User: How can a nanobody grip a surface where exposed aromatic and aliphatic side chains lie between a basic patch and an acidic one? My target is the glutaredoxin domain of zebrafish glutaredoxin 3.

Target: NQRLKRLINAAPCMLFMKGSPQEPRCGFSRQIIQILKDHNVQYSSFDILSDEEVRQGLKTYSNWPTYPQVYVSGELIGGLDIVKELVESGELENTFPKTVSLE

Starting nanobody: QLQLVESGGGLVQAGGSMRLSCAASGTLVIAGMGWHRQAPGKQRELVARILVVVTLYDDSVKGRFTISRDNTKNTVYLQMNSLKVEDTAVYYCAAKAIPPDSEDENYPYYWGQGTQVTVSS

Folding the sequences together gives this model.
């Protein structure tokens, strides 16, 4: 689990997704990318399709079975549905104040 | 399947306190839990919701109500202080939950049966 912890903490905001931001491989990953872009959130990403140990390991590590998964300062925020709730409630910018934003 | 069981409702005098509990049972991962209420003749409205790292409150209950969660029992609580007659309603526990063997985000919303809270003057 030390490798998973290092990956989660590799940037202030880490997104674990199916595919890459340039070529998302599922509709959920594509949607969260668009939300992050629309709100000028800077993030780093990891394509879990490229690493089966990470793909399966994060589910257990975080007790969260779905992708995408987004982390801020090493803390799981949730997936697409949670990020949508943060947008609707106006809490997205408050939740991501620890990430670098180019506004 | 997820089942939600509310408890703790009843009659209380204005200015008093009451604590509601909602126990979740089942094999699903809980993505978020919360409380809604429905007063007679009104639409069901959000009271409080606890997500992974964020809690949300309706403006009418901020400072008086506190939502909390005991993950070891899959139980969420609503501590209601400084109760007002206007808080009289049926309070419903609600949850979004994820099947543990699904990688796709398609979470059904689950509701409890509701518990009556009556605040008398």
């Amino acid at each position: 689990n030390q490798r998973l912890k290092r990956l989660i903490n590799a940037a202030p905001c880490m997104l674990f997704m199916k595919g890459s931001p340039q070529e998302p491989r599922c509709g959920f990953s594509r949607q969260i990318i668009q939300i992050l872009k629309d709100h000028n959130v800077q993030y780093s990403s990891f394509d879990i399709l490229s690493d089966e140990e990470v793909r399966q390991g994060l589910k257990t590590y975080s007790n969260w079975p779905t992708y995408p998964q987004v982390y801020v300062s090493g803390e799981l925020i949730g997936g697409l549905d949670i990020v949508k709730e943060l947008v609707e409630s106006g809490e997205l910018e408050n939740t991501f104040p620890k990430t670098v934003s180019l506004e | 399947q997820l089942q939600l069981v509310e408890s703790g409702g009843g009659l209380v005098q204005a200015g008093g306190s009451m604590r509601l509990s909602c126990a979740a049972s089942g094999t699903l991962v809980i993505a978020g839990m919360g409380w809604h209420r429905q007063a007679p003749g009104k639409q069901r409205e959000l009271v409080a919701r606890i997500l992974v790292v964020v809690t949300l409150y309706d403006d009418s209950v901020k400072g008086r109500f506190t939502i909390s969660r005991d993950n070891t029992k899959n139980t969420v609580y609503l501590q209601m202080n400084s109760l007002k007659v206007e808080d009289t309603a049926v309070y419903y526990c609600a949850a979004k939950a994820i099947p543990p063997d699904s990688e796709d985000e398609n979470y059904p919303y689950y509701w409890g049966q509701g518990t009556q809270v009556t605040v008398s003057s």

Reply: It has to cover the nonpolar groups while compensating the charged ones for any water they lose. All structures and binding effects here are predictions, not measurements. Residues are numbered sequentially along each chain, without an antibody scheme.

User: What does S102A in CDR3 do?

Reply: The modelled interaction stays about the same, so the mutation is not kept. Serine and alanine both only graze target P65 and T66, suggesting that the hydroxyl contributes little in this design.

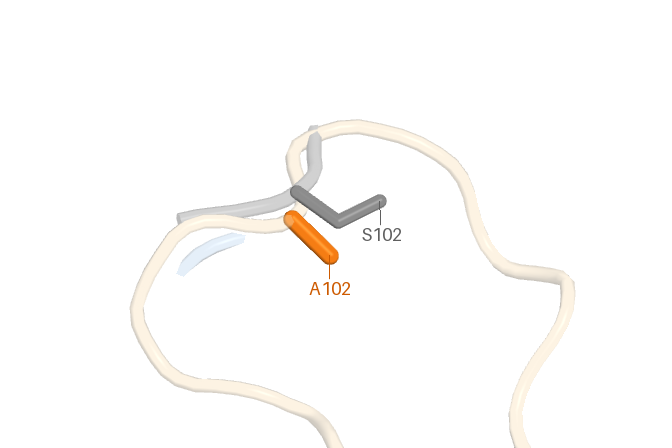
S102A, with the old side chain gray and the new one orange; target residues, blue in close-ups, are too distant to appear here. Dashes in these pictures mark polar contacts in a single prediction; a bond that most other predictions lack is treated as absent in the text.

User: And L56I in CDR2?

Reply: The modelled interaction gets weaker, and leucine stays. Leucine rests against target S89 and E91, while isoleucine keeps only S89, perhaps because it branches closer to the backbone. Binder E105 also loses its hydrogen bonds to the target backbone.

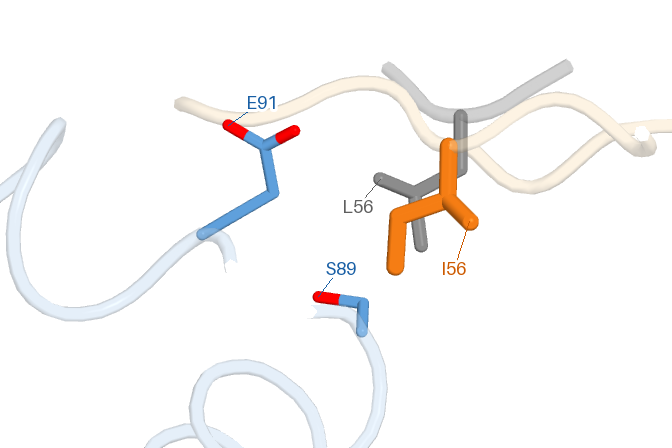
L56I beside target S89 and E91.

User: What about S102W?

Reply: There is no real change in the modelled interaction. Despite its large ring, tryptophan only brushes target T66 and finds no surface to cover. The starting sequence remains the best design so far.

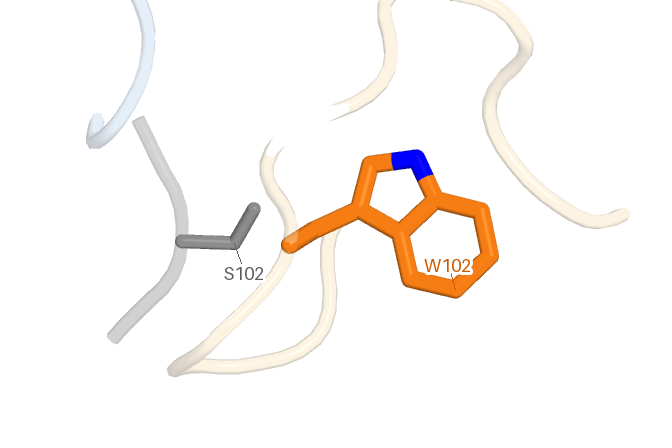
S102W, with no target residue near enough to show.

User: How does E105F in CDR3 fare?

Reply: The modelled interaction holds level, and the mutation is dropped. Glutamate lies against target F28, T66, G79 and L80 and hydrogen-bonds to the backbone of L80 and D81. Phenylalanine merely skims F28 and T66. A new hydrogen bond from binder Y109 to target E85 may offset the loss, as may no longer having to strip water from a carboxylate.

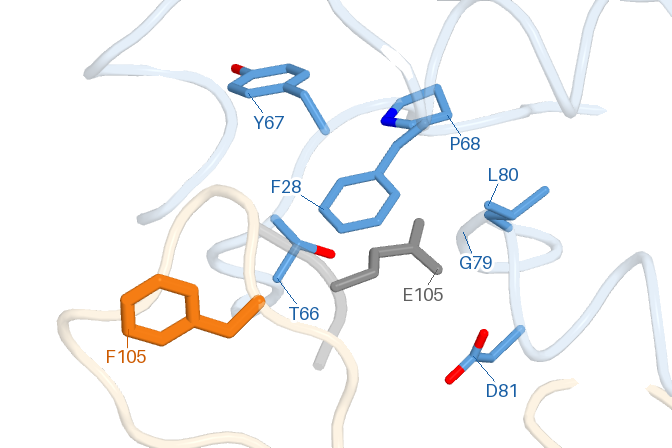
E105F among target F28, T66, G79, L80 and D81.

User: And Y107H, in the same loop?

Reply: This design has much the same modelled strength, so tyrosine stays. Both rings touch target D81 and hydrogen-bond to T66. Histidine adds contact with target W64 and a hydrogen bond to D81, but binder V29 and L51 lose contact with target P65 and E85, respectively, possibly cancelling the gain.

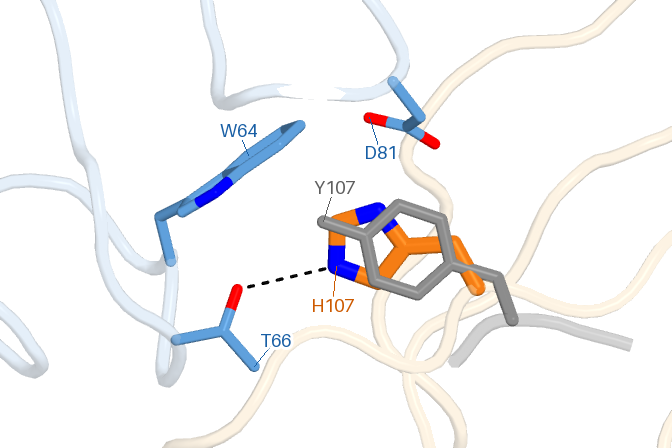
Y107H with target W64, T66 and D81.

User: What happens with L56Y?

Reply: It makes the modelled interaction weaker and is discarded. Tyrosine hardly meets target S89 and E91, where leucine sits snugly, and gains elsewhere do not compensate. Together with the isoleucine result, this suggests that leucine's particular shape matters.

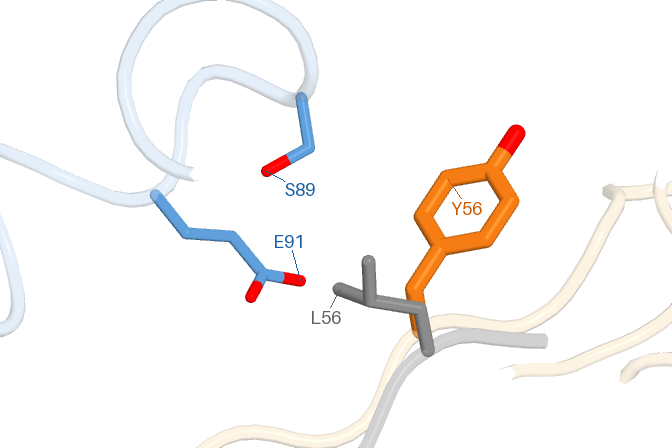
L56Y beside target S89 and E91.

User: What does I98F in CDR3 change?

Reply: The modelled interaction is essentially unchanged, so it is not adopted. Phenylalanine keeps isoleucine's contacts with target W64 and P65 and adds T66. However, binder V29 slips off target P65, and binder L51 off target E85, so fitting the rigid ring may carry a cost.

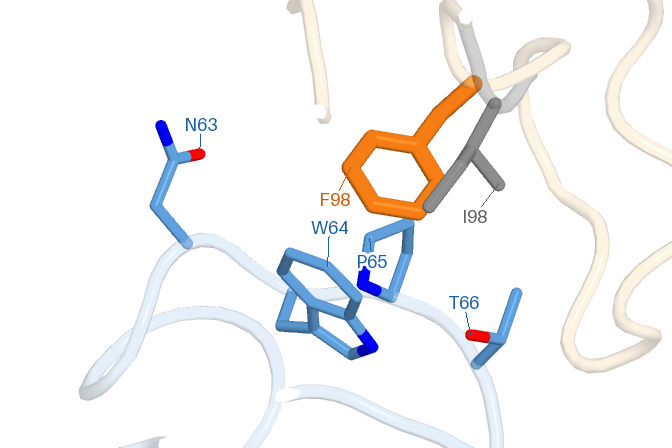
I98F against target N63, W64, P65 and T66.

User: And E105N?

Reply: The modelled interaction is about as strong as before, and glutamate stays. Asparagine still touches target F28 and L80, and hydrogen-bonds to the backbone of Y67 in place of L80 and D81. A negative charge apparently is not essential here.

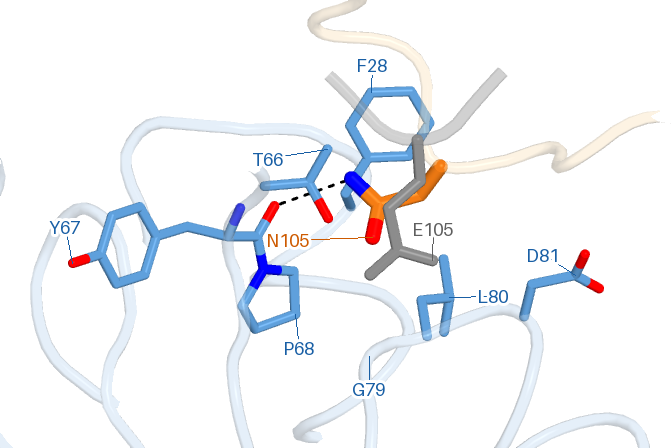
E105N among target F28, Y67, L80 and D81.

User: How about V53M in CDR2?

Reply: It makes little difference to the modelled interaction and is set aside. Valine leans on target strand residues E75 and I77, whereas methionine only grazes L76 and I77. Close contact from this position seems dispensable.

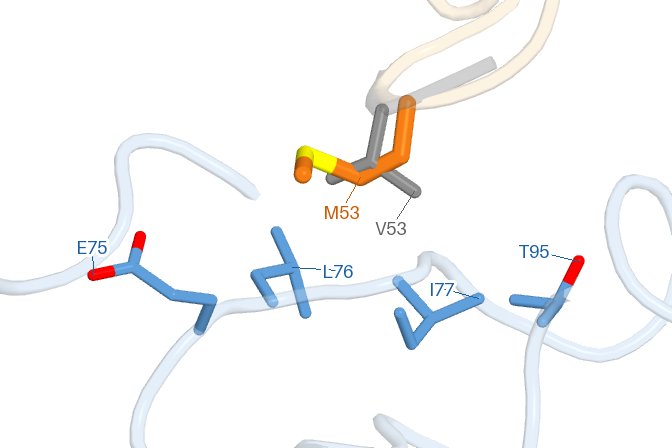
V53M near target E75, L76, I77 and T95.

User: What about I98M?

Reply: The modelled interaction gets stronger, making this the best design so far. Methionine keeps target W64 and P65 and reaches T66, while binder E103 gains contact with target Y67. Phenylalanine also reaches T66, so that alone is no explanation. The flexible methionine may fit this largely nonpolar patch without displacing other binder residues.

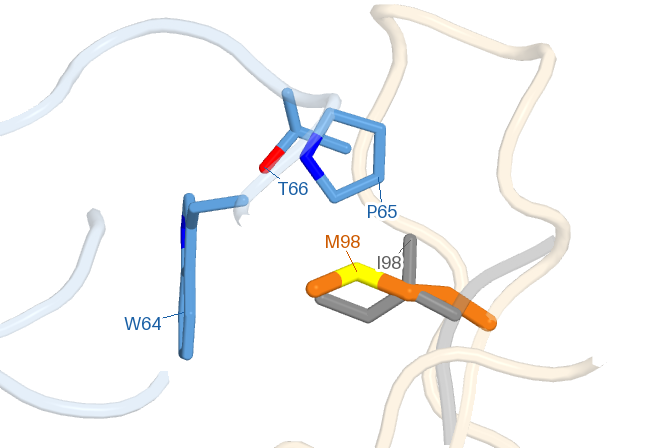
I98M against target W64, P65 and T66.

User: With M98 in place, what does D104E in CDR3 do?

Reply: The modelled interaction becomes slightly stronger, and the mutation is carried forward. Both acids rest on target F28. The extra methylene may let the loop settle differently, since binder Y107 gains contact with target W64 and a hydrogen bond to T66.

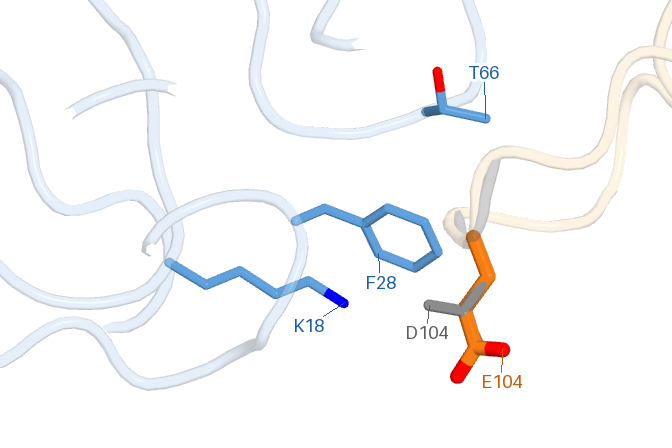
D104E near target K18, F28 and T66.

User: What does S102A do on this background?

Reply: Here the modelled interaction gets weaker, so serine stays. Alanine sits against target P65, which serine only brushes, but binder V29 loses that contact and binder E103 loses its salt bridge to target K18. Serine may help position the loop in this design.

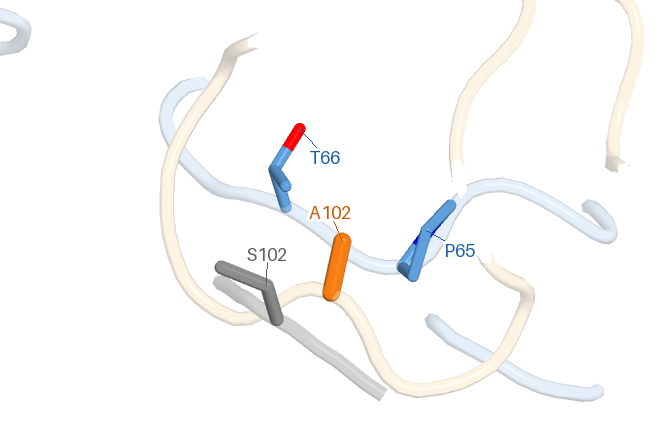
S102A beside target P65 and T66.

User: And P108D in CDR3?

Reply: The modelled interaction gets stronger, and D108 joins M98 and E104 in the best design so far. Neither proline nor aspartate makes lasting contact with the target. Binder K96 settles against target D81, binder M98 shifts from target W64 toward T66, and binder A31 leaves W64. These exchanges do not clearly explain the gain, though removing proline's backbone constraint may help.

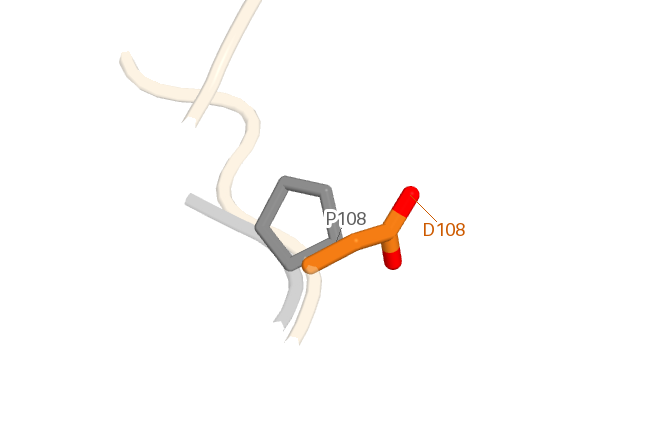
P108D, with no target residue near enough to show.

User: How does S102A behave alongside D108?

Reply: The result is a weaker modelled interaction, and serine is retained. Either residue only skims target P65 and T66, but the mutation undoes the close fit of binder K96 on target D81 and binder M98 on target T66. An indirect effect on loop shape is plausible.

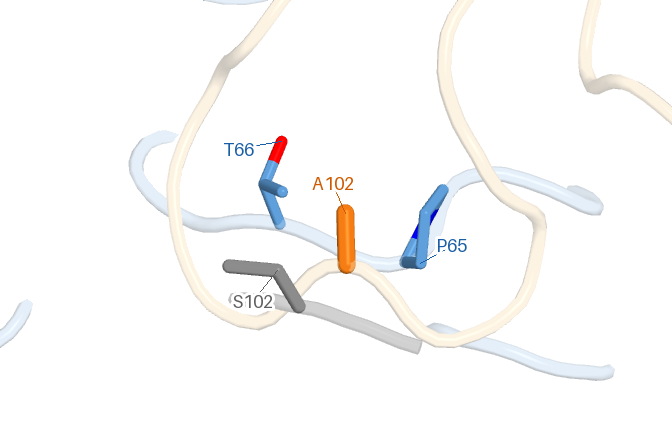
S102A near target P65 and T66.

User: What about L51N in CDR2?

Reply: The modelled interaction gets weaker, so it is not kept. Leucine covers target I82 and E85. Asparagine hydrogen-bonds to E85 but gives up that cover, and binder R49 loses its salt bridge to the same glutamate. The new bond seems a poor exchange for both.

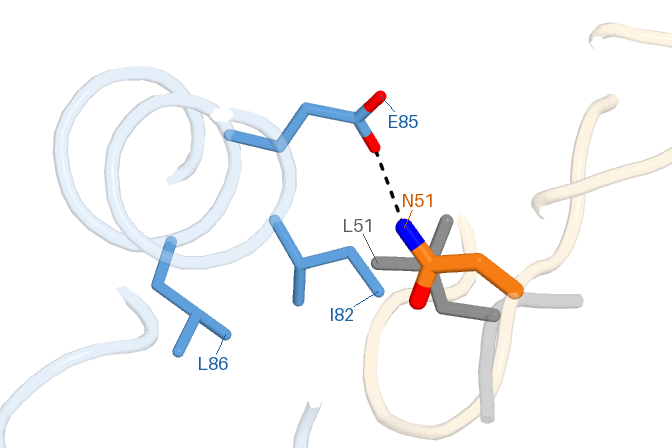
L51N facing target I82, E85 and L86.

User: And L51Y?

Reply: This also makes the modelled interaction weaker, and leucine stays. Tyrosine keeps target I82 and E85 and adds a hydrogen bond to E85. Yet binder V52, V54 and L56 lose target I77, L86 and S89, respectively, suggesting that the larger ring shifts the rest of CDR2.

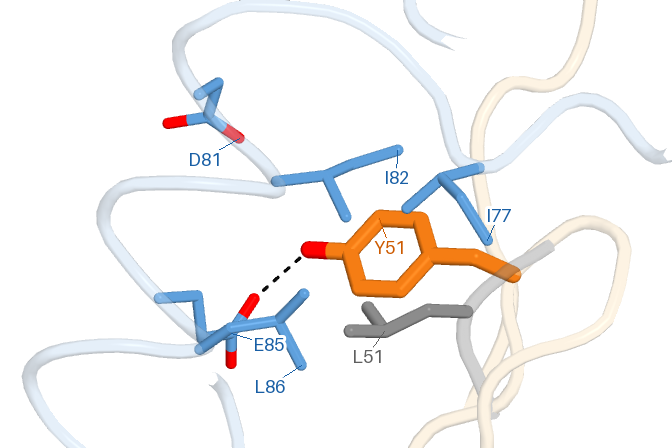
L51Y among target I77, D81, I82, E85 and L86.

User: What does E105R do?

Reply: The modelled interaction gets far weaker, and the mutation is rejected. Arginine only brushes target F28 and T66, losing glutamate's hydrogen bonds to the L80 and D81 backbone. Binder K96 also loses its salt bridge to target D81. Phenylalanine loses those hydrogen bonds without penalty, albeit on the starting background, so positive charge is a likelier cause. It would suit neither the backbone NH groups at the start of a target helix nor nearby binder K96.

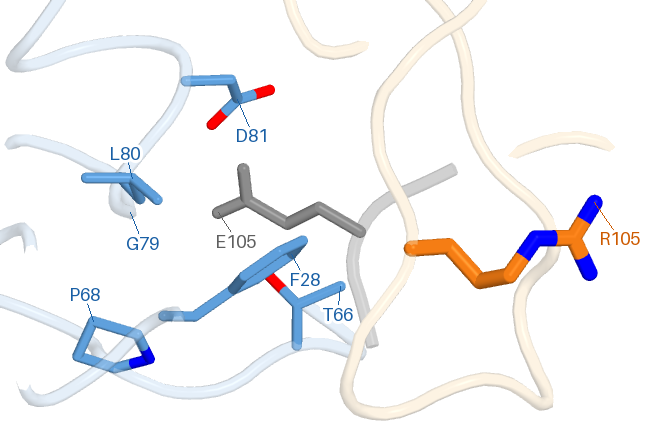
E105R among target F28, T66, L80 and D81.

User: Which design comes out best overall?

Reply: The one carrying I98M, D104E and P108D. Its modelled interaction is far stronger than the starting design's, though the interface is predicted with only moderate confidence.

Final nanobody: QLQLVESGGGLVQAGGSMRLSCAASGTLVIAGMGWHRQAPGKQRELVARILVVVTLYDDSVKGRFTISRDNTKNTVYLQMNSLKVEDTAVYYCAAKAMPPDSEEENYDYYWGQGTQVTVSS

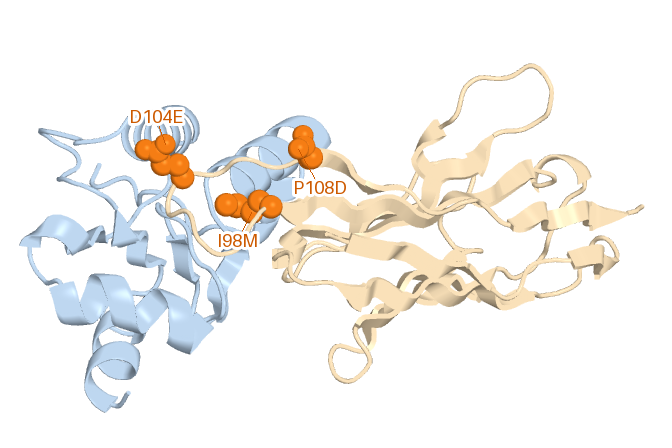
The final complex, with the target pale blue, the binder pale orange and the side chains from I98M, D104E and P108D as orange spheres.

User: So what does this target want from a binder?

Reply: The predictions favor matched charges on either side of nonpolar contacts. Binder E103 pairs with target K18, R55 and K59 and forms a backbone hydrogen bond with Y67. On the acidic side, binder R49 pairs with target E85, and binder K96 with D81 and E85. These roles rest on contacts alone, since no design mutates those positions.

In CDR2, they favor moderately sized aliphatic side chains: binder L51 on target I82 and E85, and binder L56 on target S89 and E91. Binder V52 and V54 cover target W64, I77 and L86.

In CDR3, they favor flexible methionine at 98 near target T66, aspartate over proline at 108 and, slightly, glutamate at 104 on target F28. Binder E105 hydrogen-bonds to the target backbone, although neutral replacements are tolerated in the starting design.

The predictions argue against arginine at binder position 105 above all, and also against asparagine or tyrosine at 51, isoleucine or tyrosine at 56, and alanine at 102 once M98 and E104 are present.